# Mutating an Antibody Fv Against an SRPBCC Domain-Containing Protein

The target is an SRPBCC domain-containing protein from *Ilumatobacter* sp., and the binder is an antibody Fv made of a VH and a VL chain. Every structure and every outcome below is a computed prediction; none comes from an assay.

Target sequence: MSAAGRAVSPVDVTTVVELTVEIDAPPAAVYDLWTTADGLCAWWGVAASVDVRVGGSIEVDIDGEHVMIGEFLELDPPHRLAMTFGWRDGELPPGASTVEVTFDPRAGGGTTVTLRHAGLPVDFVDSHVRGWAHFLGEPFHRAGSA

Starting Fv, the first parent: VH: QVQLVQSGAEVKKPGSSVKVSCKASGGSINNFAISWVRQAPGQGLEWMGWIIPLYGVTNYAQKFQGRVIITADESSNTAYMELNSLKSEDTAVYYCAKRNIGYVKTEEEEEERYRGIWGQGTMVTVSS VL: DIVLTQTPLSLPVSLGDQASISCRSSQSLGDYFGFSRFHWYLQKPGQSPKLLIYKVSNRLSGVPDRFSGSGSGTDFTLKISRVEAEDLGVYFCSQIGLGQLTTFGAGTKLELK

Predicted complex (target, then binder):
Amino acid sequence: MSAAGRAVSPVDVTTVVELTVEIDAPPAAVYDLWTTADGLCAWWGVAASVDVRVGGSIEVDIDGEHVMIGEFLELDPPHRLAMTFGWRDGELPPGASTVEVTFDPRAGGGTTVTLRHAGLPVDFVDSHVRGWAHFLGEPFHRAGSA
Amino acid sequence: QVQLVQSGAEVKKPGSSVKVSCKASGGSINNFAISWVRQAPGQGLEWMGWIIPLYGVTNYAQKFQGRVIITADESSNTAYMELNSLKSEDTAVYYCAKRNIGYVKTEEEEEERYRGIWGQGTMVTVSS
Amino acid sequence: DIVLTQTPLSLPVSLGDQASISCRSSQSLGDYFGFSRFHWYLQKPGQSPKLLIYKVSNRLSGVPDRFSGSGSGTDFTLKISRVEAEDLGVYFCSQIGLGQLTTFGAGTKLELK
């Protein structure tokens, strides 16, 4: 049974995943890791497509099987972005959740990145904590150092 | 249905290179991720790398980085794996294997994505 | 890189026995974003490997229900409730990691006593 095409409930603000990481690169460079195909592929996916404007699409193929599909809700480079988030082929469909990322400069250099993922059904919270913690760990730090 | 047919067995000297082909029929290689896996005699499976021809993206196992080149040619519907600087321990059967990429709507399509098709294998013997 | 360690490497059985094969990952495989990336393959002599169970516990169509897979995190198990002659061969566990790196366990040879 496919869930494709079903309407979803409004975002539930009580199911927010939040992670903060520090990366040794200026905010504009870190922002580009989220808003360019090459940047997304440096830490997150094997292929990506981005139309960087409010209402534009962001698609990231993580591994040749799982594709994130989103739409930009807000773009304020190099400080902040927000997008819808969902999986093309999963039980968390496109549009079902939202991701907000802020990029704050650190004293002494570098960037504090804060990610908030809202609207996750309870059953998906742990897996998305693990997913974000993994990708925003060593892969993201490696991409920021380049 | 999709089939993967590999090139024939090869005998090579140490220090030389080998290029194994993997021709797909029954579907375009742009619909697949193509992996290369080898198996030395009496040993287990060792993943070497993959290509997603549609995106032109490759990834290689660390052990083979710098020695392996995986390519695809859409016009001949064929993927290739080239292994350079051969040593006797590279003696193995080399397999290509595919999995489908793209959108999945049904349980049958999801299963087919994982079912995977393997080529028949290509024996490469490296001896002096 | 993720290392998969299978135990045992050789499993002698009589037909009708229950068999159990373990695969331990050097890192938690976890369902990153809900992805199930752990699979089991069977390779019979002279043949290429064939997928048996995908995403930890899903039997491929045509695989008998005497096969079951389970596990999470770092520990995964394949069980065969009653071994038949067609089940003999080498079983490999596999995972697809980040950056599309695929790892195989060393294999477990299921063979007659």
């Amino acid at each position: 049974m496919s869930a494709a095409g079903r309407a979803v409930s409004p975002v539930d603000v009580t199911t927010v995943v939040e992670l903060t990481v520090e990366i040794d690169a200026p905010p504009a460079a870190v922002y580009d890791l989220w808003t360019t195909a090459d940047g997304l592929c440096a830490w997150w996916g094997v292929a990506a497509s981005v139309d960087v404007r409010v209402g534009g699409s962001i698609e990231v193929d993580i591994d040749g099987e799982h594709v994130m599909i989103g739409e930009f809700l807000e773009l304020d480079p190099p400080h902040r972005l927000a997008m819808t988030f969902g999986w093309r082929d999963g039980e968390l469909p496109p549009g079902a959740s939202t991701v907000e990322v802020t990029f704050d400069p650190r004293a002494g250099g570098g960037t504090t990145v804060t990610l908030r993922h809202a609207g996750l059904p309870v059953d998906f919270v742990d897996s998305h904590v693990r997913g974000w913690a993994h990708f925003l760990g060593e892969p993201f730090h490696r991409a920021g150092s380049a | 249905q999709v089939q993967l047919v590999q090139s024939g067995a090869e005998v090579k000297k140490p220090g030389s290179s080998v290029k194994v082909s993997c021709k797909a029929s029954g579907g375009s290689i742009n619909n697949f991720a193509i992996s290369w896996v080898r198996q030395a005699p009496g040993q287990g499976l060792e993943w070497m790398g993959w290509i997603i021809p549609l995106y032109g993206v490759t990834n290689y196992a660390q052990k083979f980085q710098g020695r392996v080149i995986i390519t695809a040619d859409e016009s001949s519907n064929t993927a290739y794996m080239e292994l350079n600087s051969l040593k006797s321990e590279d003696t193995a059967v080399y397999y290509c294997a595919k999995r489908n990429i793209g959108y999945v709507k049904t349980e049958e399509e999801e299963e087919e994505r994982y079912r995977g098709i393997w080529g028949q294998g290509t024996m490469v013997t490296v001896s002096s | 890189d993720i290392v998969l360690t299978q135990t045992p490497l050789s499993l002698p059985v009589s037909l009708g026995d229950q068999a159990s094969i373990s695969c331990r990952s050097s890192q938690s495989l976890g369902d990153y974003f809900g992805f199930s990336r752990f699979h089991w393959y069977l390779q019979k002599p002279g043949q290429s490997p064939k997928l048996l169970i995908y995403k930890v516990s899903n039997r491929l169509s045509g695989v008998p229900d005497r096969f079951s897979g389970s596990g999470s995190g770092t520990d995964f198990t394949l069980k065969i409730s009653r071994v038949e002659a067609e089940d003999l061969g080498v079983y490999f566990c596999s995972q697809i990691g980040l950056g599309q790196l695929t790892t195989f366990g060393a294999g477990t040879k299921l063979e007659l006593k």

## 1. VH Y55S

The first mutation replaces Y55 in CDR-H2 with serine, counting residues sequentially along each chain. For the Y55S variant, binding to the target probably deteriorates. In the parent, the tyrosine ring lies against target A47 and the side chain hydrogen-bonds to target D61. The model cannot place S55 reliably, so its new contacts cannot be read. Serine is probably too small to replace the ring's contact surface. The parent is kept.

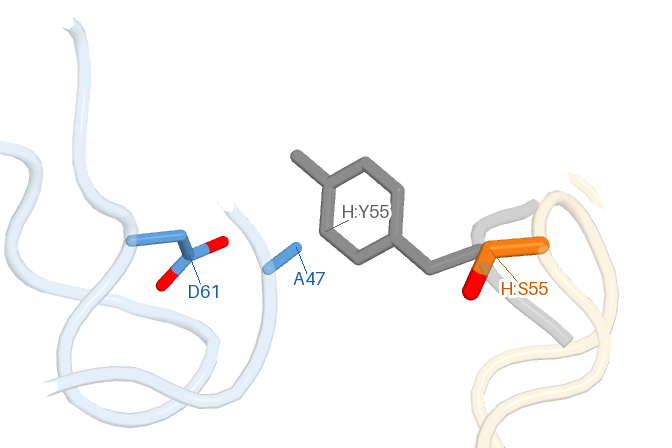
VH Y55S laid onto the parent's pose, with the old side chain in gray, the new one in orange, and target A47 and D61 in blue. Here and below, any dashes link polar atoms that lie close in one sampled model; the text counts only contacts that most of the models share.

## 2. VH R113V

This mutation puts valine in place of R113 in CDR-H3. For the R113V variant, the binding affinity is predicted to decline. The arginine packs against target E65 and forms a salt bridge with it, although it also sits near the like-charged target R88. Valine's placement is uncertain, but it carries no charge, so it cannot form that salt bridge. Losing the attraction to E65 is a likely reason for the decline. The parent again stays.

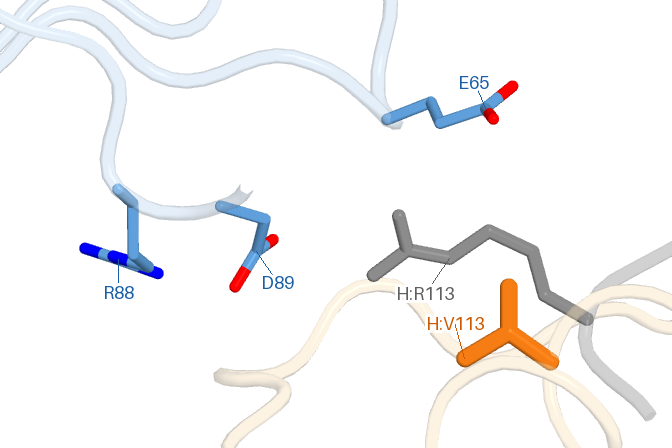
VH R113V beside target E65, R88 and D89.

## 3. VH Y103N with VL R37E

Two mutations arrive together: Y103N in CDR-H3 and R37E in CDR-L1. Y103N/R37E is likely an improvement. Y103 packs on target R88 and D89; N103 packs on R88 alone but adds a hydrogen bond to it. VL R37 has no steady contact with the target, while E37 comes close to target E65, a like charge that looks unhelpful by itself. Some contacts also disappear elsewhere, including a hydrogen bond from VH R99 to the backbone of target D63. The contacts do not clearly explain the gain, and nothing here separates the two mutations. Both go into the new parent.

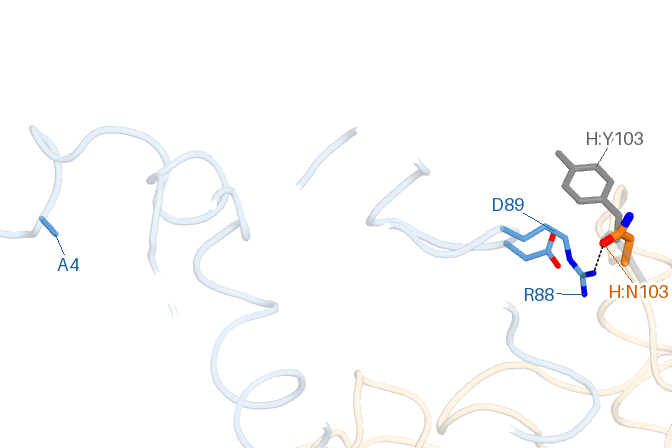
VH Y103N with target A4, R88 and D89.

## 4. VL Y32S

Serine replaces Y32 in CDR-L1. For the Y32S variant, binding to the target probably deteriorates. In the current parent, Y32 packs against target H134. S32 makes only slight contact with target G131, and although neighbouring VL F33 gains packing on target W44, that does not make up the difference. The likely reason is lost contact surface, since serine is much smaller than tyrosine. The mutation is dropped.

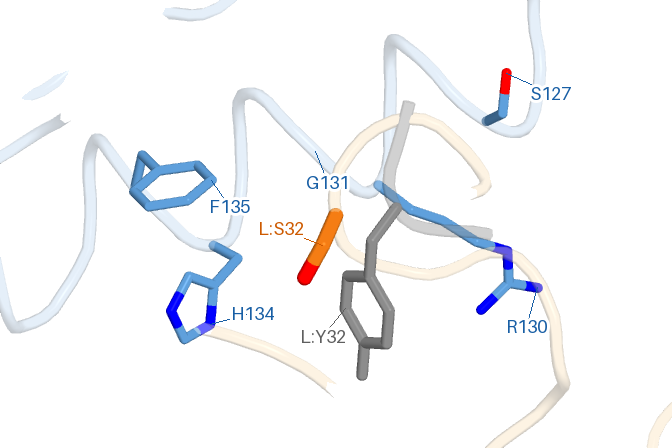
VL Y32S among target S127, R130, G131, H134 and F135.

## 5. VL Y32L

The same position now receives leucine. For the Y32L variant, the binding affinity is predicted to improve. Where Y32 packs on target H134 alone, L32 packs on R130, G131 and H134, and VL L98 gains contact with target H66. A compact hydrophobic side chain seems to fit this patch better than either the tyrosine or the small, polar serine. Y32L joins the parent.

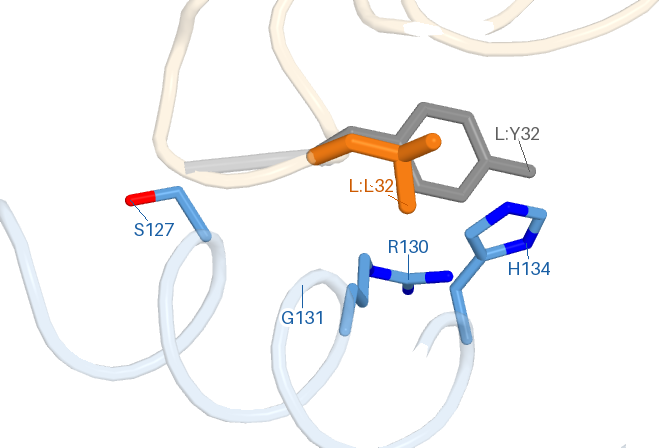
VL Y32L with target S127, R130, G131 and H134.

## 6. VH R113Y

Attention returns to R113 in CDR-H3, this time with tyrosine. R113Y is likely a serious setback. The arginine still packs on target E65 and holds its salt bridge there. Tyrosine is large enough to offer packing surface, but it has no positive charge to pair with E65, and the model does not settle on a position for it. As with valine, the missing charge is the plausible cause. The parent remains in place.

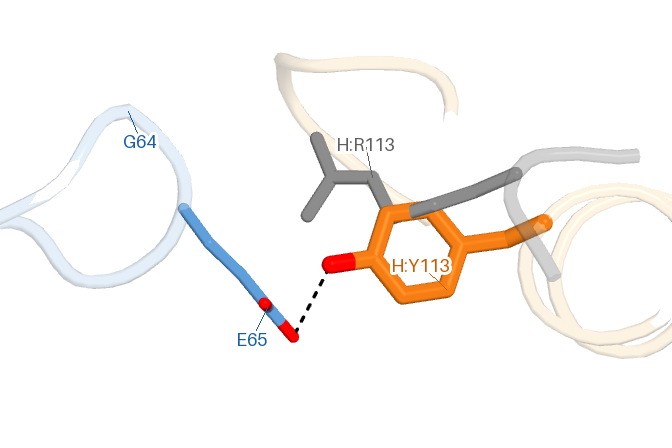
VH R113Y near target G64 and E65.

## 7. VL L98F

Here L98 in CDR-L3 becomes phenylalanine. For the L98F variant, binding to the target probably deteriorates sharply. L98 packs on target I62, H66 and F135. F98 keeps F135 and picks up H134, but loses I62 and H66. VL F35 gains packing on I62, while VH G102 loses a backbone-to-backbone hydrogen bond with target G64. The bulkier ring may disturb a spot that leucine fills well. L98 is retained.

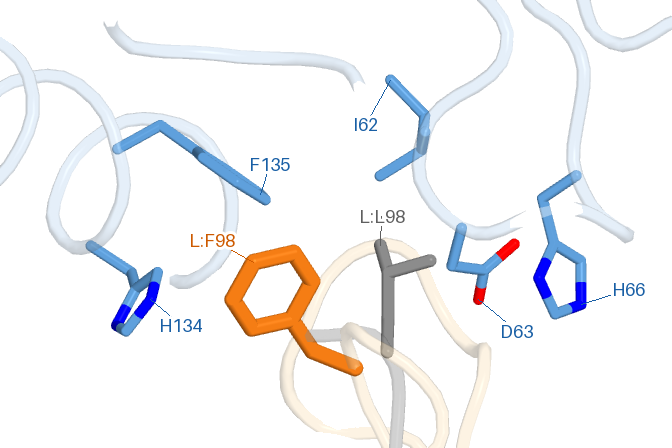
VL L98F surrounded by target I62, D63, H66, H134 and F135.

## 8. VH R113K

Lysine, another positively charged residue, replaces R113. For the R113K variant, the binding affinity is predicted to decline. The salt bridge with target E65 survives, but the packing on E65 does not. Charge alone therefore appears insufficient: arginine's larger, flatter head group probably offers contact surface that lysine lacks. The arginine stays.

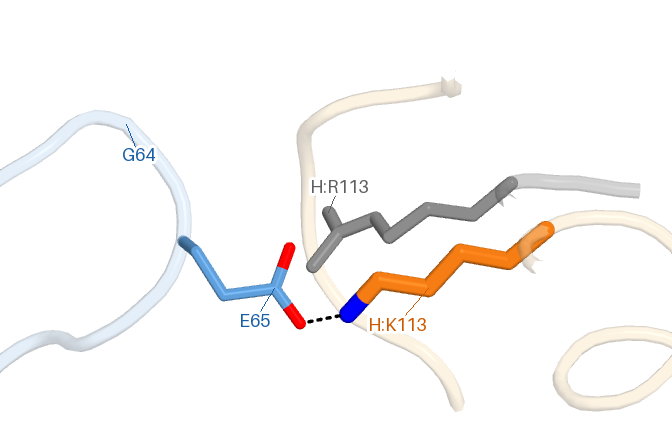
VH R113K facing target G64 and E65.

## 9. VL F33T

F33 in CDR-L1 is changed to threonine. F33T is likely a severe setback. The phenylalanine packs on five target residues, W87, H128, G131, W132 and F135, and its backbone hydrogen-bonds to the backbone of target S127. The model finds no dependable position for T33. Threonine is small and partly polar, so it probably cannot fill the largely aromatic surroundings that F33 occupies. The parent is unchanged.

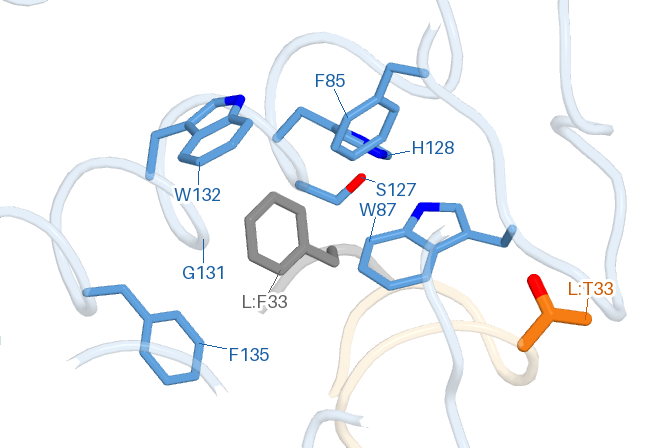
VL F33T laid onto the parent's pose, with target F85, W87, S127, H128, G131, W132 and F135.

## 10. VL G34E with F35Y

Two neighbours in CDR-L1 change at once, G34 to glutamate and F35 to tyrosine. For the G34E/F35Y variant, binding to the target probably deteriorates badly. G34 only grazes target S127, whereas F35 packs on target H66 and W87. Neither new side chain is placed with confidence. Glutamate adds bulk and charge, and tyrosine adds a polar hydroxyl to a hydrophobic contact; either could do harm, and the pair cannot be untangled. Both are discarded.

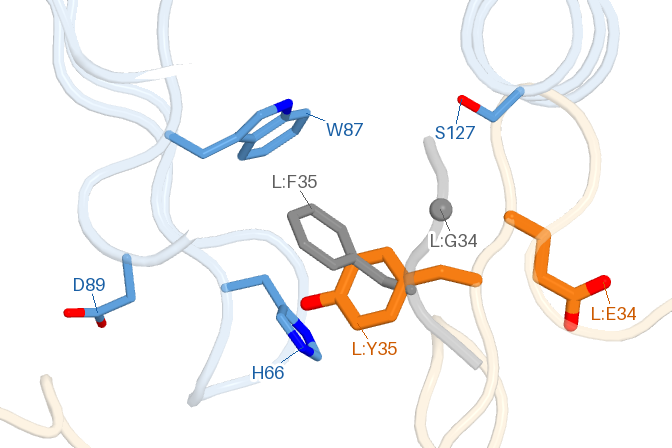
VL G34E/F35Y laid onto the parent's pose, with target H66, W87, D89 and S127.

## 11. VL F33T with G34K

F33T returns, now joined by G34K. For the F33T/G34K variant, the binding affinity is predicted to decline steeply. The Fv settles in a different pose, where T33 has no steady contact with the target. K34 gains a hydrogen bond to target S57 and a salt bridge with target E59, contacts that evidently do not compensate in the prediction. Since F33T alone is also predicted to be far worse, losing the phenylalanine probably matters here too; the share due to G34K is unknown. The parent carries on.

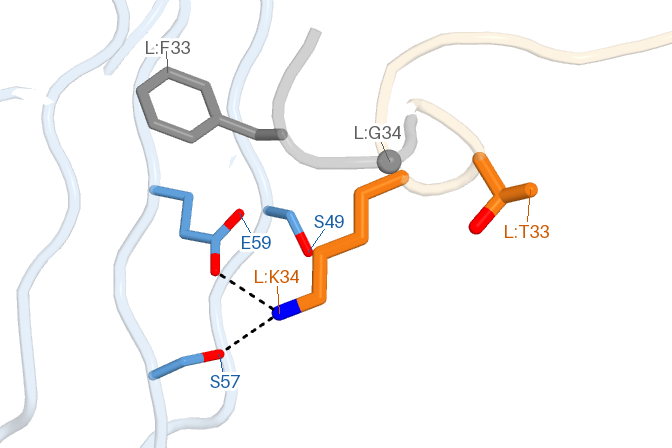
VL F33T/G34K in its new pose, with the old binder laid onto it and target S49, S57 and E59 shown.

## 12. VL L32D

L32, in CDR-L1, becomes aspartate. L32D is likely a setback. L32 packs on target R130, G131 and H134, whereas D32 merely brushes G131. Despite its negative charge, it forms no salt bridge with the nearby R130. VL L98 also shifts, giving up target I62 and H66 for H134. Aspartate is short and charged, so it probably cannot supply the hydrophobic contact that leucine makes. L32 is kept.

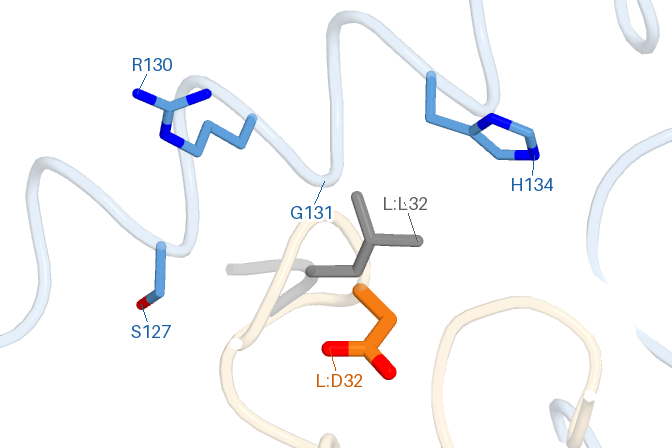
VL L32D with target S127, R130, G131 and H134.

## 13. VH I52Y with VL L98I

This mutant pairs I52Y in CDR-H2 with L98I in CDR-L3. For the I52Y/L98I variant, binding to the target probably deteriorates greatly. I52 has only light contact with target V46, D63 and G64, and Y52 gains packing on V46. L98 packs on I62, H66 and F135, but I98 keeps only F135. The lost packing at position 98 is a possible cause, though the two mutations are not separated. Neither is adopted.

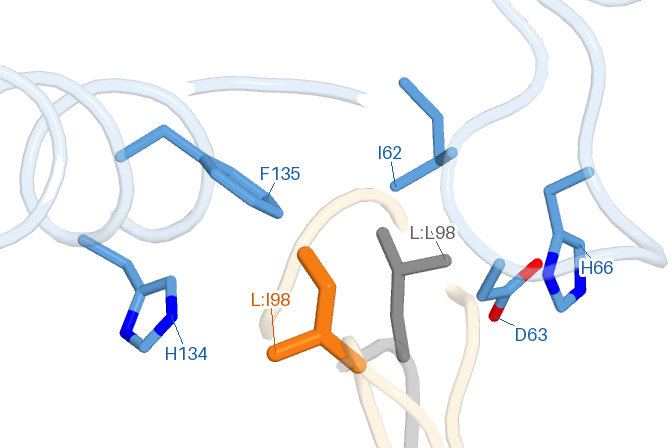
The VL L98I half of the mutant, with target I62, D63, H66, H134 and F135.

## 14. VH N103E

N103, introduced earlier in CDR-H3, becomes glutamate. For the N103E variant, the binding affinity is predicted to improve. N103 packs on and hydrogen-bonds to target R88. E103 keeps the packing but not the hydrogen bond, and it comes near target D89, a like charge. Attraction between glutamate's negative charge and positive R88 may outweigh both costs, although the model shows no distinct salt bridge. E103 enters the parent.

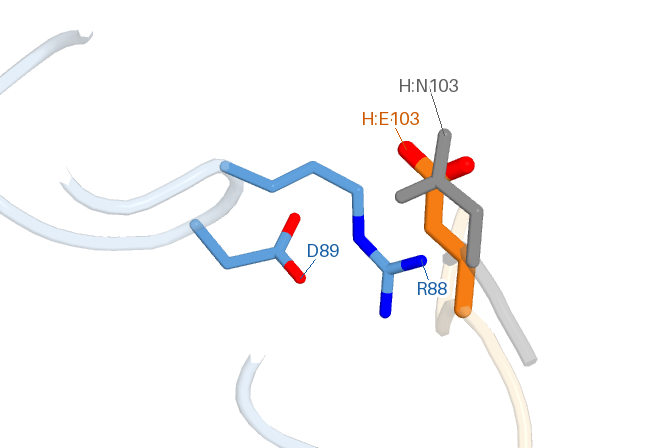
VH N103E between target R88 and D89.

## 15. VL G99L

G99 in CDR-L3 is replaced by leucine. G99L is likely an improvement. The residue's backbone hydrogen-bonds to target D63 before and after the change, and the new side chain adds packing on target F135. VH E103 also no longer sits close to D89. The added hydrophobic contact, gained without losing the backbone bond, is the probable reason. L99 is carried forward.

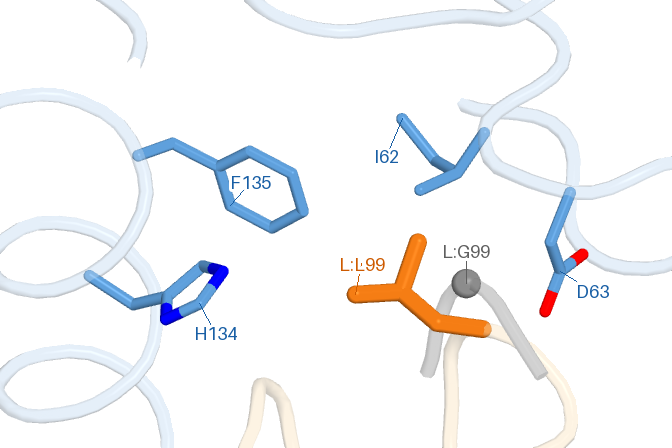
VL G99L with target I62, D63, H134 and F135.

## 16. VL G30N

Asparagine replaces G30 in CDR-L1. For the G30N variant, binding to the target probably persists about unchanged. G30 lightly touches target S127 and R130; N30 lightly touches R130 only. VL E37 also moves away from target E65. With so little contact before or after, a small effect is unsurprising. The parent keeps G30.

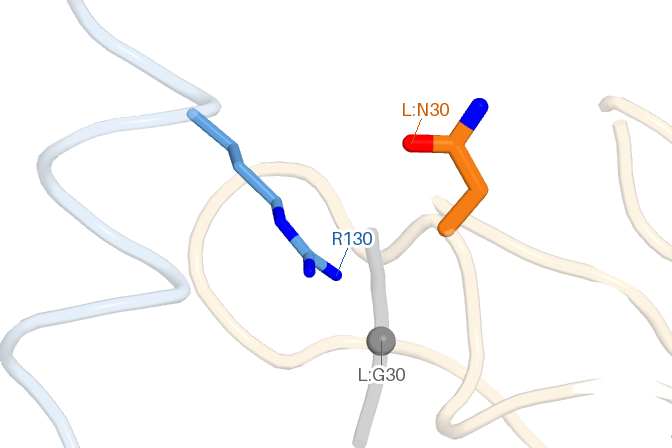
VL G30N with the old binder laid onto the new pose, and target R130 shown.

## The best design

The best design is the parent left by G99L. It carries VH Y103E and VL Y32L, R37E and G99L, and it is predicted to bind far better than the starting Fv.

Final Fv: VH: QVQLVQSGAEVKKPGSSVKVSCKASGGSINNFAISWVRQAPGQGLEWMGWIIPLYGVTNYAQKFQGRVIITADESSNTAYMELNSLKSEDTAVYYCAKRNIGEVKTEEEEEERYRGIWGQGTMVTVSS VL: DIVLTQTPLSLPVSLGDQASISCRSSQSLGDLFGFSEFHWYLQKPGQSPKLLIYKVSNRLSGVPDRFSGSGSGTDFTLKISRVEAEDLGVYFCSQIGLLQLTTFGAGTKLELK

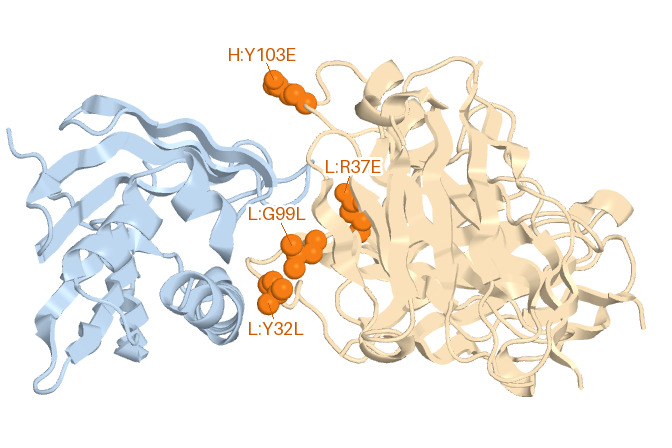
The whole final complex, with the target in pale blue, the binder in pale orange and the side chains that differ from the start as orange spheres.

## What this target wants from a binder

The predictions favor a hydrophobic light-chain core. VL F33 is its centre, filling a largely aromatic site around target W87, H128, W132 and F135; threonine there is predicted to be very costly. At VL 32, leucine is favored over tyrosine, serine and aspartate, so the patch formed by R130, G131 and H134 seems to want a compact, nonpolar side chain. At VL 98, leucine is favored over phenylalanine; isoleucine also looks poor, but was tried only alongside I52Y. At VL 99, leucine adds useful packing on F135.

The heavy chain supplies charge and an edge contact. VH R113 should stay arginine, which both pairs with and packs on target E65: valine and tyrosine lack the charge, and lysine loses the packing. At VH 103, glutamate facing target R88 is favored over asparagine; tyrosine gave way to asparagine only in company with R37E, so that step is less certain. VH Y55 should keep its ring, at least in preference to serine.

Some positions remain open. VL F35 and G34 are best left alone, since changes there were tested only in combination and fared badly. The value of VL R37E by itself is unknown, and VL 30 seems to tolerate either glycine or asparagine. Above all, avoid small or polar replacements in the light-chain core, and avoid giving up the positive charge that faces E65.